Minibinder substitutions against a Bacillaceae GreA/GreB family elongation factor

Target sequence: MSHDSFQLLKKSLIEQLTYIDENHQELLDLYLTTIDRKNKDFQFFKRYASVLKEYMLTIDNTASSKLTKVFIGSQVSVLYEDDNEVDHYTICFPGETDPDKGYISFHSPVGSQLLYRCLGEKMILITPNGETSVVIKDINYFNGYNF

Starting binder sequence: GSRLLGRLFRVIVRYLIFEIQGPVAMGFTERVYAELHGKAGLSADQVVEEVRRQLEATLDEVGVAPAARREIEAQFDRYKDRLAEKILEVLRRQ

Folding the sequences together gives this model.
Amino acid sequence: MSHDSFQLLKKSLIEQLTYIDENHQELLDLYLTTIDRKNKDFQFFKRYASVLKEYMLTIDNTASSKLTKVFIGSQVSVLYEDDNEVDHYTICFPGETDPDKGYISFHSPVGSQLLYRCLGEKMILITPNGETSVVIKDINYFNGYNF
Amino acid sequence: GSRLLGRLFRVIVRYLIFEIQGPVAMGFTERVYAELHGKAGLSADQVVEEVRRQLEATLDEVGVAPAARREIEAQFDRYKDRLAEKILEVLRRQ
Repeated sequence: MSHDSFQLLKKSLIEQLTYIDENHQELLDLYLTTIDRKNKDFQFFKRYASVLKEYMLTIDNTASSKLTKVFIGSQVSVLYEDDNEVDHYTICFPGETDPDKGYISFHSPVGSQLLYRCLGEKMILITPNGETSVVIKDINYFNGYNF
Repeated sequence: GSRLLGRLFRVIVRYLIFEIQGPVAMGFTERVYAELHGKAGLSADQVVEEVRRQLEATLDEVGVAPAARREIEAQFDRYKDRLAEKILEVLRRQ
């Protein structure tokens, strides 16, 4: 069902944009406290929507549910080069985290650094032991993710 | 830095909801590592108790809103045994 999967992806991304537009104040006022509220970006959701809209223009030319850039709802496979281990994350809104499923918030230390990264990108991830080189090995959209 | 510390960080970020500035998640991870690394015969219950102690100390230092604190503590209670198993798995690899 590749055509249906593509249409579901577009529908889901449009629904995400609508959700953000309708709920951005509640999203900024998340009940989970950040330790340094000054890093909360007033412009975060405005920039996020702009990047997603631009990205959606590019996917009109593809017939795949596979993503080339990380957004909220992305299932991301990350290779940690220091120990050659792959870890899997699904980027979600804060109220939807689930450690057993690998669901992490886009605000989390790892989630926030992965956002907008491109498929195949080698990047530096900031961790307690300093800078760790990682590679974005795979990005898929989680089709069951609803708003 | 230590591969063990990096692996511990990944477990902690996965299992605890910090809405999160990296330095606090890093500091929490470092303190848990410092208390548990190198200890022989650690049980899952001992790991749970140490993580709980560090979590409560961190929440006290940060001064989180009561509703956020309750949610963070509820998540810890829900996943504490699985978190302890994952931490033990990390520590035993070294």

The target is a GreA/GreB family elongation factor, and the binder is a helical, 94-residue miniprotein. The site spans target strands around Tyr80 to Tyr89, the stretch from Pro94 to Val110, the segment from Ile126 to Thr132, and a patch near Thr34. All structures and binding outcomes here are computed estimates, with nothing measured. Each candidate is built on, and compared with, the best design so far, called the baseline. The first baseline is the starting binder, which has no reliably modelled position on the target.

Candidate 1 changes arginine 10 to methionine, in the binder's first helix, and is a poorer predicted binder. A positive charge gives way to a flexible hydrophobic side chain, but neither version docks convincingly, so no contact explains the result. The baseline stays.

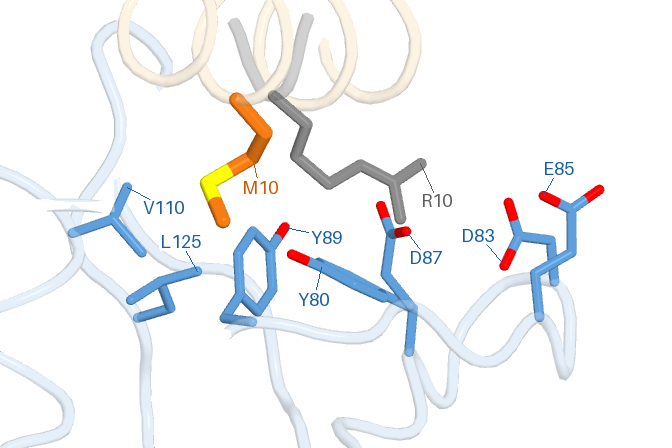
Arginine 10 to methionine near the target's Tyr80, Asp83, Glu85 and Asp87, with the old side chain gray, the new one orange and target residues blue. Each close-up shows one of several predicted models, with close polar atoms joined by dashes; only those that persist from model to model count as bonds in the text.

Candidate 2 combines arginine 10 to asparagine with threonine 29 to aspartate, in the second helix. Predicted affinity falls, and both are dropped. The binder becomes more negative, but its placement remains uncertain and neither substitution can be singled out.

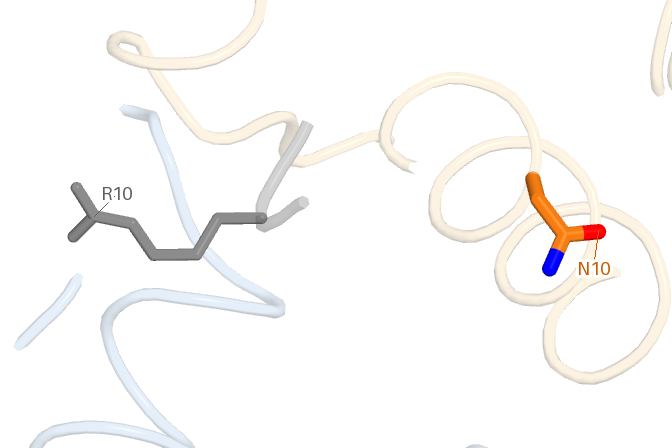
Arginine 10 to asparagine, with the old binder overlaid on the new pose and no target residue near enough to draw.

Candidate 3, arginine 10 to tryptophan, is predicted to bind more weakly and is set aside. Hydrophobic, polar and aromatic replacements have now all trailed arginine. This suggests that its charge is useful, although there is still no trustworthy interface to check.

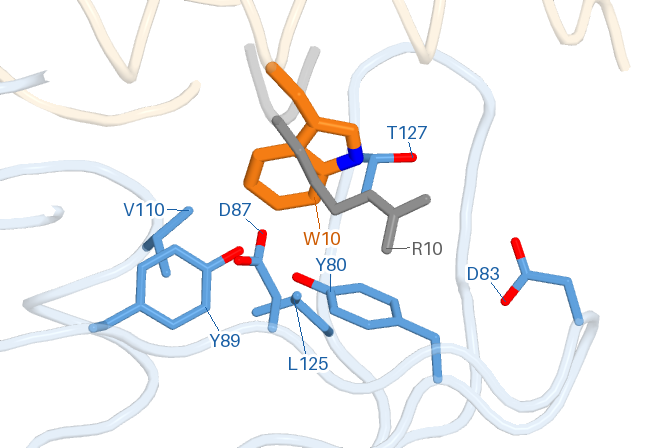
Arginine 10 to tryptophan beside the target's Tyr80, Asp83, Asp87 and Tyr89.

Candidate 4 changes isoleucine 20 to glycine, in the loop after the first helix. Predicted affinity rises sharply, and this becomes the baseline. The binder now settles into a defined position, with the Gly20 backbone hydrogen bonding to the target's Asn39 and to the backbone of its His107. Such bonds require the two chains to come close, which the bulky, branched isoleucine may have prevented.

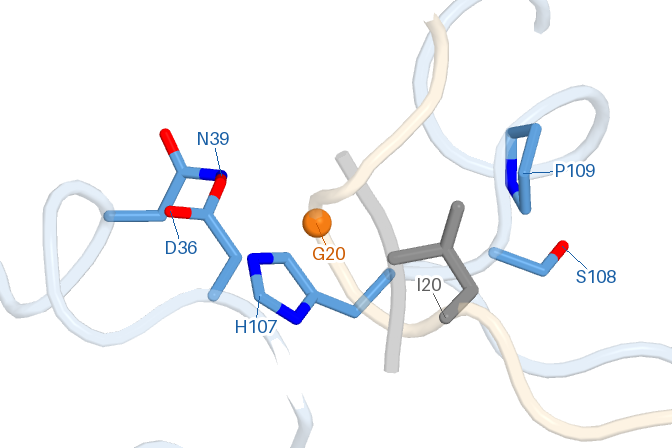
Isoleucine 20 to glycine near the target's Asn39, His107, Ser108 and Pro109.

Candidate 5 pairs glycine 6 to asparagine, in the first helix, with methionine 26 to phenylalanine, in the second. It is a better predicted binder, and both carry forward. Gly6 only grazed the target's Asn129, whereas Asn6 hydrogen bonds to the target's Asp82, Thr127, Asn129 and Thr132. An amide both donates and accepts hydrogen bonds, which suits this polar cluster. Phe26 rests on the target's Ile126, Thr127 and Pro128, just as methionine did. Elsewhere, the binder's Phe9 reaches the target's Val110, and the binder's Arg10 takes over from Arg7 in a salt bridge to the target's Glu85. The new hydrogen bonds are a likely source of the gain, though this pair alone cannot establish that.

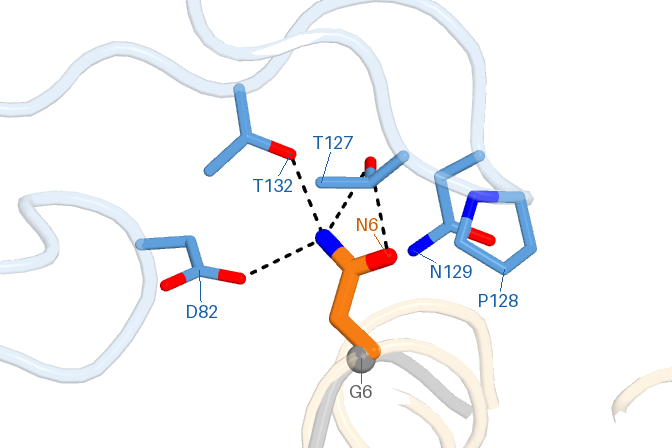
Glycine 6 to asparagine among the target's Asp82, Thr127, Asn129 and Thr132.

Candidate 6 makes glycine 20 to alanine and valine 64 to threonine, and predicted affinity is about level, so the baseline stands. Ala20 keeps the backbone bond to the target's His107 and also leans against that residue, suggesting room for a methyl group. The binder's neighboring Glu19 loses its contacts with the target's Pro94, Ser105 and His107, which may offset the added packing. Loop position 64 has no lasting target contact in either form.

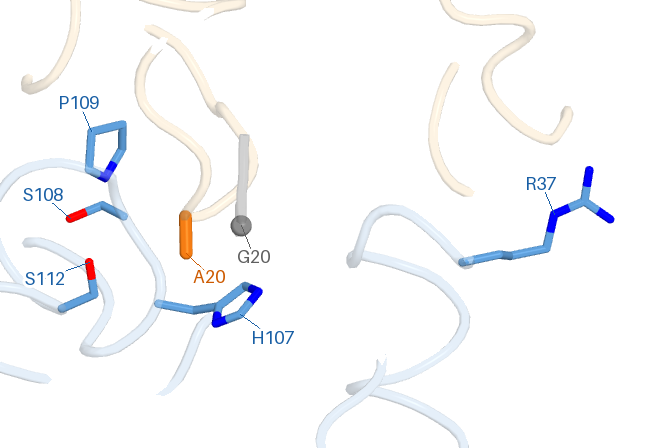
Glycine 20 to alanine beside the target's His107, Ser108 and Pro109.

Candidate 7 is alanine 67 to glutamate, in the fourth helix. The predicted effect is neutral, and it is not adopted. Neither side chain engages the target consistently, so the new charge has no evident partner. The binder's Asn6 stops packing against the target's Thr127, at no apparent cost.

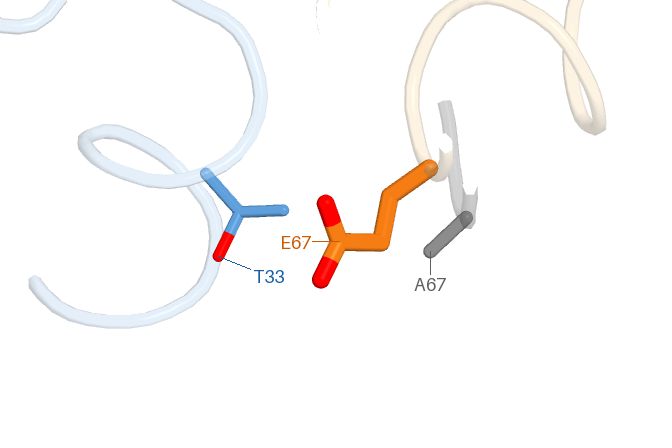
Alanine 67 to glutamate near the target's Thr33, with the old binder overlaid on the new pose.

Candidate 8 changes asparagine 6 to histidine, tyrosine 15 to glutamate, tyrosine 79 to arginine and arginine 82 to alanine. Predicted affinity is far lower, and none is kept. The binder no longer docks reliably. In the baseline, its Tyr15 and Tyr79 both lie against the target's Pro99, while its Tyr15 hydrogen bonds and its Arg82 forms a salt bridge to the target's Asp100. The substitutions remove rings suited to proline, take away a complementary charge, and may put a negative one beside the aspartate. Histidine may also fit the polar cluster at position 6 poorly. Their separate costs are unknown.

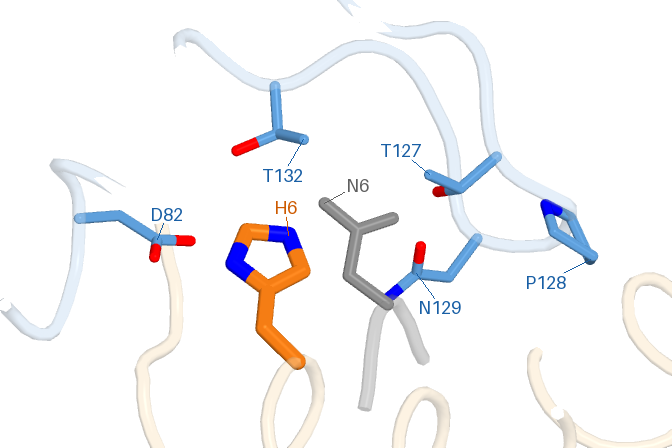
Asparagine 6 to histidine near the target's Asp82, Thr127, Asn129 and Thr132.

Candidate 9 combines phenylalanine 9 to tryptophan, arginine 14 to proline, glutamate 19 to leucine and glutamate 71 to valine. It is a much poorer predicted binder and is discarded. The binder shifts on the target. Trp9 keeps the target's Thr127 and Pro128 but loses its Pro109 and Val110. Pro14 still touches the target's Pro99 but lacks arginine's hydrogen bond to the target's His88 backbone, and proline may distort the first helix. Leu19 retains none of glutamate's contacts, and Val71 loses a faint one with the target's Tyr31. The binder's Asn6 also lets go of the target's Asn129. Any of the four substitutions could contribute.

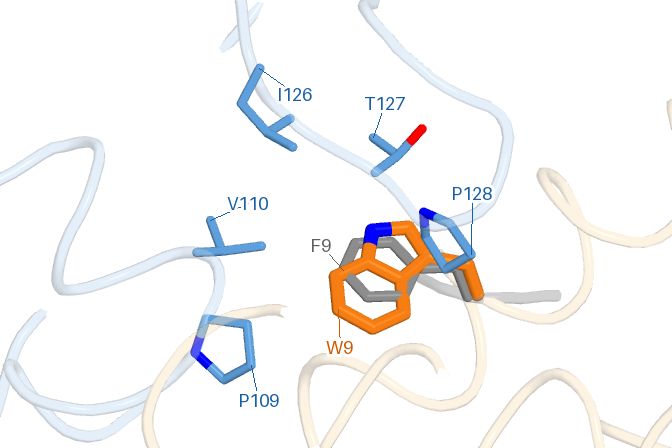
Phenylalanine 9 to tryptophan by the target's Pro109, Val110, Thr127 and Pro128.

Candidate 10 returns phenylalanine 26 to methionine, with essentially unchanged predicted affinity, so Phe26 remains. Both side chains cover the target's Ile126, Thr127 and Pro128. Because this undoes half of candidate 5 at no clear cost, that earlier gain can be assigned mainly to the binder's Asn6.

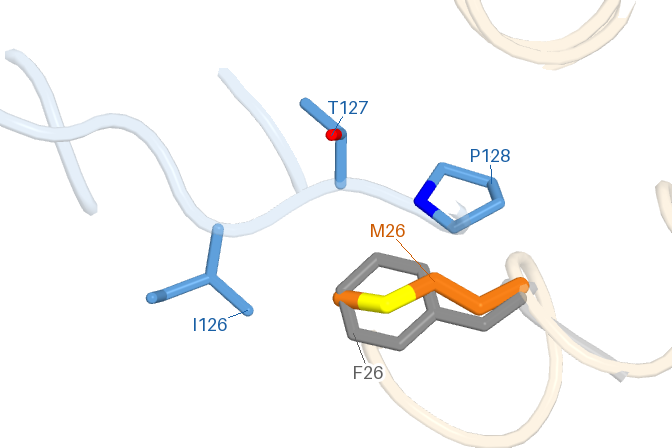
Phenylalanine 26 to methionine against the target's Ile126, Thr127 and Pro128.

Candidate 11, phenylalanine 26 to histidine, is a comparable predicted binder and leaves the baseline in place. The smaller, more polar ring meets the same target residues. This patch appears to accept varied side chains that are large enough to reach it.

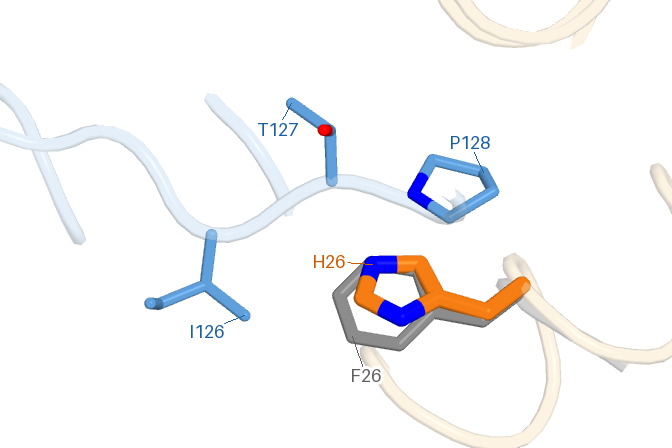
Phenylalanine 26 to histidine against the target's Ile126, Thr127 and Pro128.

Candidate 12 changes arginine 3 to isoleucine, at the start of the first helix. Predicted affinity holds steady, and the baseline is retained. Arg3 lies against the target's Asp82 and Asp83 without a salt bridge, while Ile3 merely brushes those residues and the target's Asn129. Despite the nearby acids, the charge seems to add little.

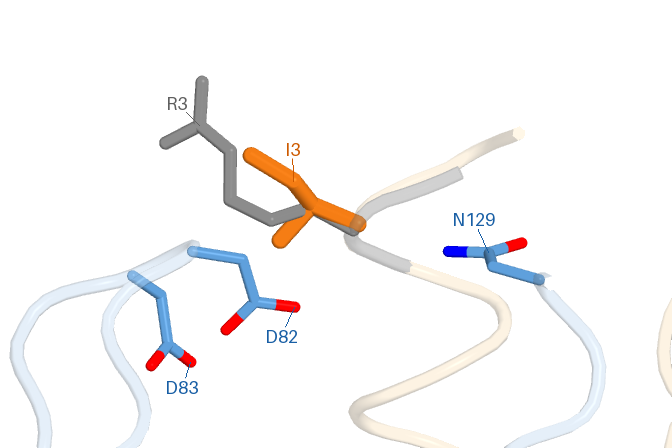
Arginine 3 to isoleucine near the target's Asp82, Asp83 and Asn129.

Candidate 13 joins glutamate 19 to arginine with glutamine 75 to methionine, in the fourth helix. It is predicted to bind much more weakly and is not kept. The binder's Glu19 hydrogen bonds to the target's Ser105 and nestles against its Tyr31, Pro94 and His107. Arg19 trades all this for a hydrogen bond to the target's Leu30 backbone. Position 75 only skims the target's Thr97 either way and loses a light touch on its Pro99. The longer, oppositely charged Arg19 is the likelier cause, but it is not tested alone, and candidate 6 shed several of the same contacts without a net penalty.

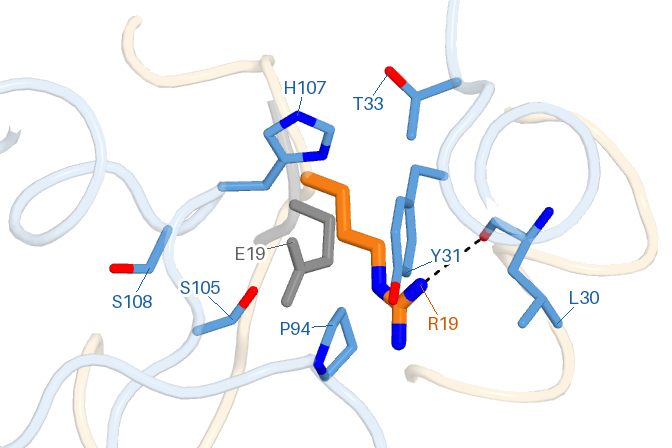
Glutamate 19 to arginine among the target's Leu30, Tyr31, Pro94, Ser105 and His107.

Candidate 14 makes phenylalanine 18 to isoleucine and arginine 82 to asparagine. The predicted effect is strongly negative, and both are dropped. In the binder's loop, Phe18 rests on the target's Pro109, which the shorter Ile18 hardly reaches. In the fourth helix, neutral Asn82 cannot maintain the salt bridge to the target's Asp100. The binder's Asn6 also loosens its hold. New contacts form, including the binder's Val13 with the target's Val110, but they apparently do not compensate. Either substitution, or both, could be responsible.

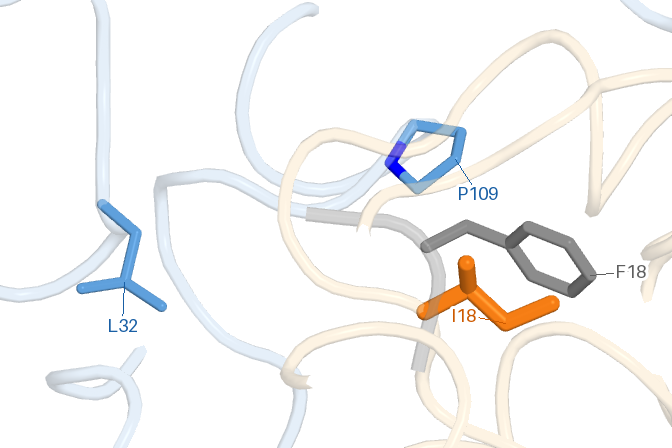
Phenylalanine 18 to isoleucine near the target's Leu32 and Pro109.

Candidate 15 tries arginine 3 to leucine, and predicted affinity is about the same, so the baseline holds. Leu3 sits against the target's Asp82 and Asp83 as arginine does, further evidence that this position needs no charge.

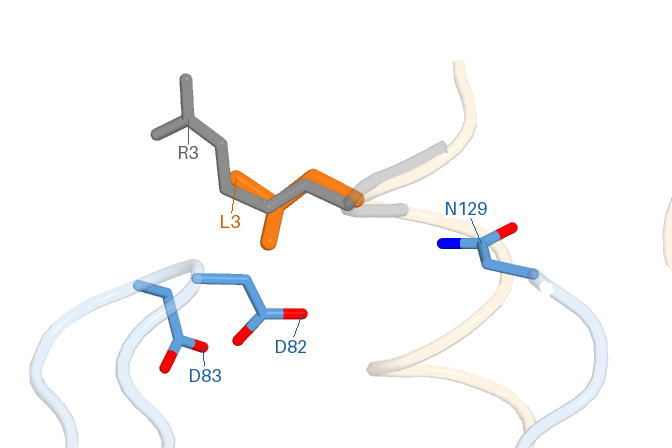
Arginine 3 to leucine near the target's Asp82, Asp83 and Asn129.

Candidate 16 changes leucine 5 to tyrosine, asparagine 6 to glutamine, arginine 10 to methionine and glutamate 19 to alanine. Predicted affinity falls steeply, and all four are rejected. No dependable docking position survives. In the baseline, the binder's Arg10 lies on the target's Tyr80 and forms salt bridges with its Asp83, Glu85 and Asp87. Methionine cannot pair with these acids, which fits the earlier results at position 10. However, Gln6 may also be too long for its polar cluster, Ala19 cannot supply glutamate's bond to the target's Ser105, and Tyr5 adds bulk where leucine meets the target's Pro128.

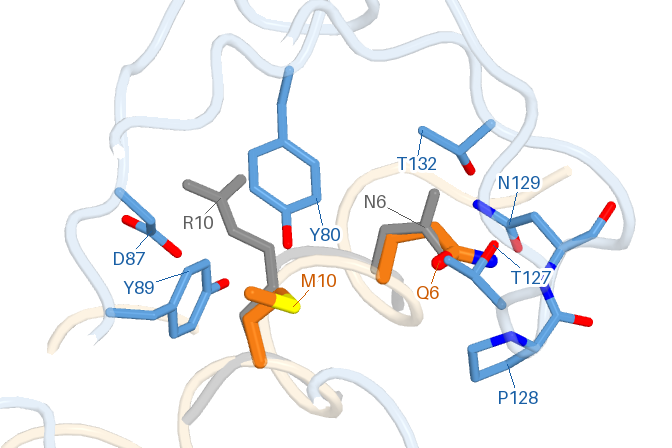
Asparagine 6 to glutamine and arginine 10 to methionine, overlaid on the earlier pose near the target's Tyr80, Asp87, Thr127 and Asn129.

Candidate 17, isoleucine 72 to tryptophan in the fourth helix, has a negligible predicted effect and is not carried forward. Even this large ring finds no persistent target contact. Elsewhere, the binder's Arg7 gains a salt bridge to the target's Glu85, while the binder's Asn6 packs less against the target's Thr127.

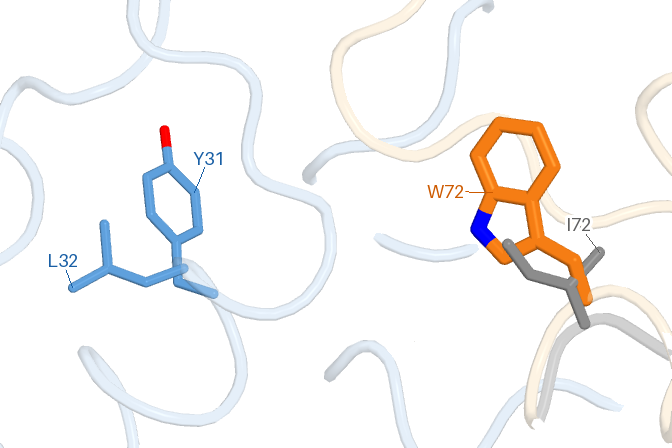
Isoleucine 72 to tryptophan near the target's Tyr31 and Leu32.

Candidate 18 combines arginine 3 to isoleucine, glycine 22 to threonine, glutamate 30 to arginine and glycine 38 to aspartate. It is predicted to bind more tightly and becomes the baseline. In the second helix, Glu30 scarcely met the target's Pro128, whereas Arg30 lies against it and hydrogen bonds to its backbone, as arginine's donor groups allow. The binder's Ile3 and Thr22 touch the target only lightly, and its Asp38 has no stable contact. The binder's Arg7, Ile17 and Gln21 gain contacts with the target's Glu85, Thr97 and Thr34 respectively, while the binder's Asn6 releases the target's Asn129 and its Phe9 leaves the target's Pro109. Arg30 is a plausible contributor, and Ile3 was neutral alone, but the source of the gain is not isolated.

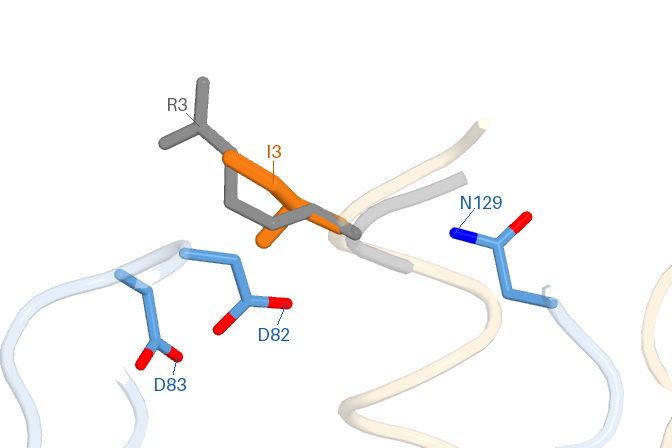
Arginine 3 to isoleucine beside the target's Asp82, Asp83 and Asn129.

Candidate 18 is the best design overall, a far better predicted binder than the start, with a confidently modelled interface. It carries Ile3, Asn6, Gly20, Thr22, Phe26, Arg30 and Asp38.

Final binder sequence: GSILLNRLFRVIVRYLIFEGQTPVAFGFTRRVYAELHDKAGLSADQVVEEVRRQLEATLDEVGVAPAARREIEAQFDRYKDRLAEKILEVLRRQ

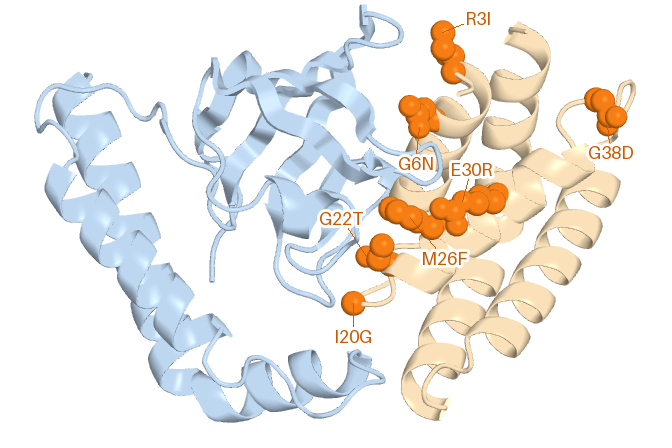
The whole final complex, with the target pale blue, the binder pale orange and side chains that differ from the start as orange spheres.

Against this target, the predictions most clearly favor a small residue at binder position 20, glycine or apparently alanine, so that the loop backbone can pair with the target's His107. They also favor asparagine at binder position 6, bonding to the target's Asp82, Thr127 and Thr132, and arginine at position 10, facing the target's Asp83, Glu85 and Asp87.

Other preferences rest on combined substitutions and are less certain. The predictions favor binder aromatics at 15 and 79 against the target's Pro99, and phenylalanines at 9 and 18 against the target's Val110 and Pro109 respectively. They also favor the binder's Glu19 by the target's Ser105, and binder arginines at 14, 30 and 82 for the target's His88 backbone, Pro128 backbone and Asp100. Binder positions 3 and 26 tolerate the alternatives tried, and substitutions at 64, 67 and 72 offer no predicted gain. The things to avoid are branched bulk at 20, loss of the charge at 10 and, more tentatively, larger side chains at 6, proline within the first helix, charge reversal at 19 and removal of the aromatic rings that meet the target's prolines.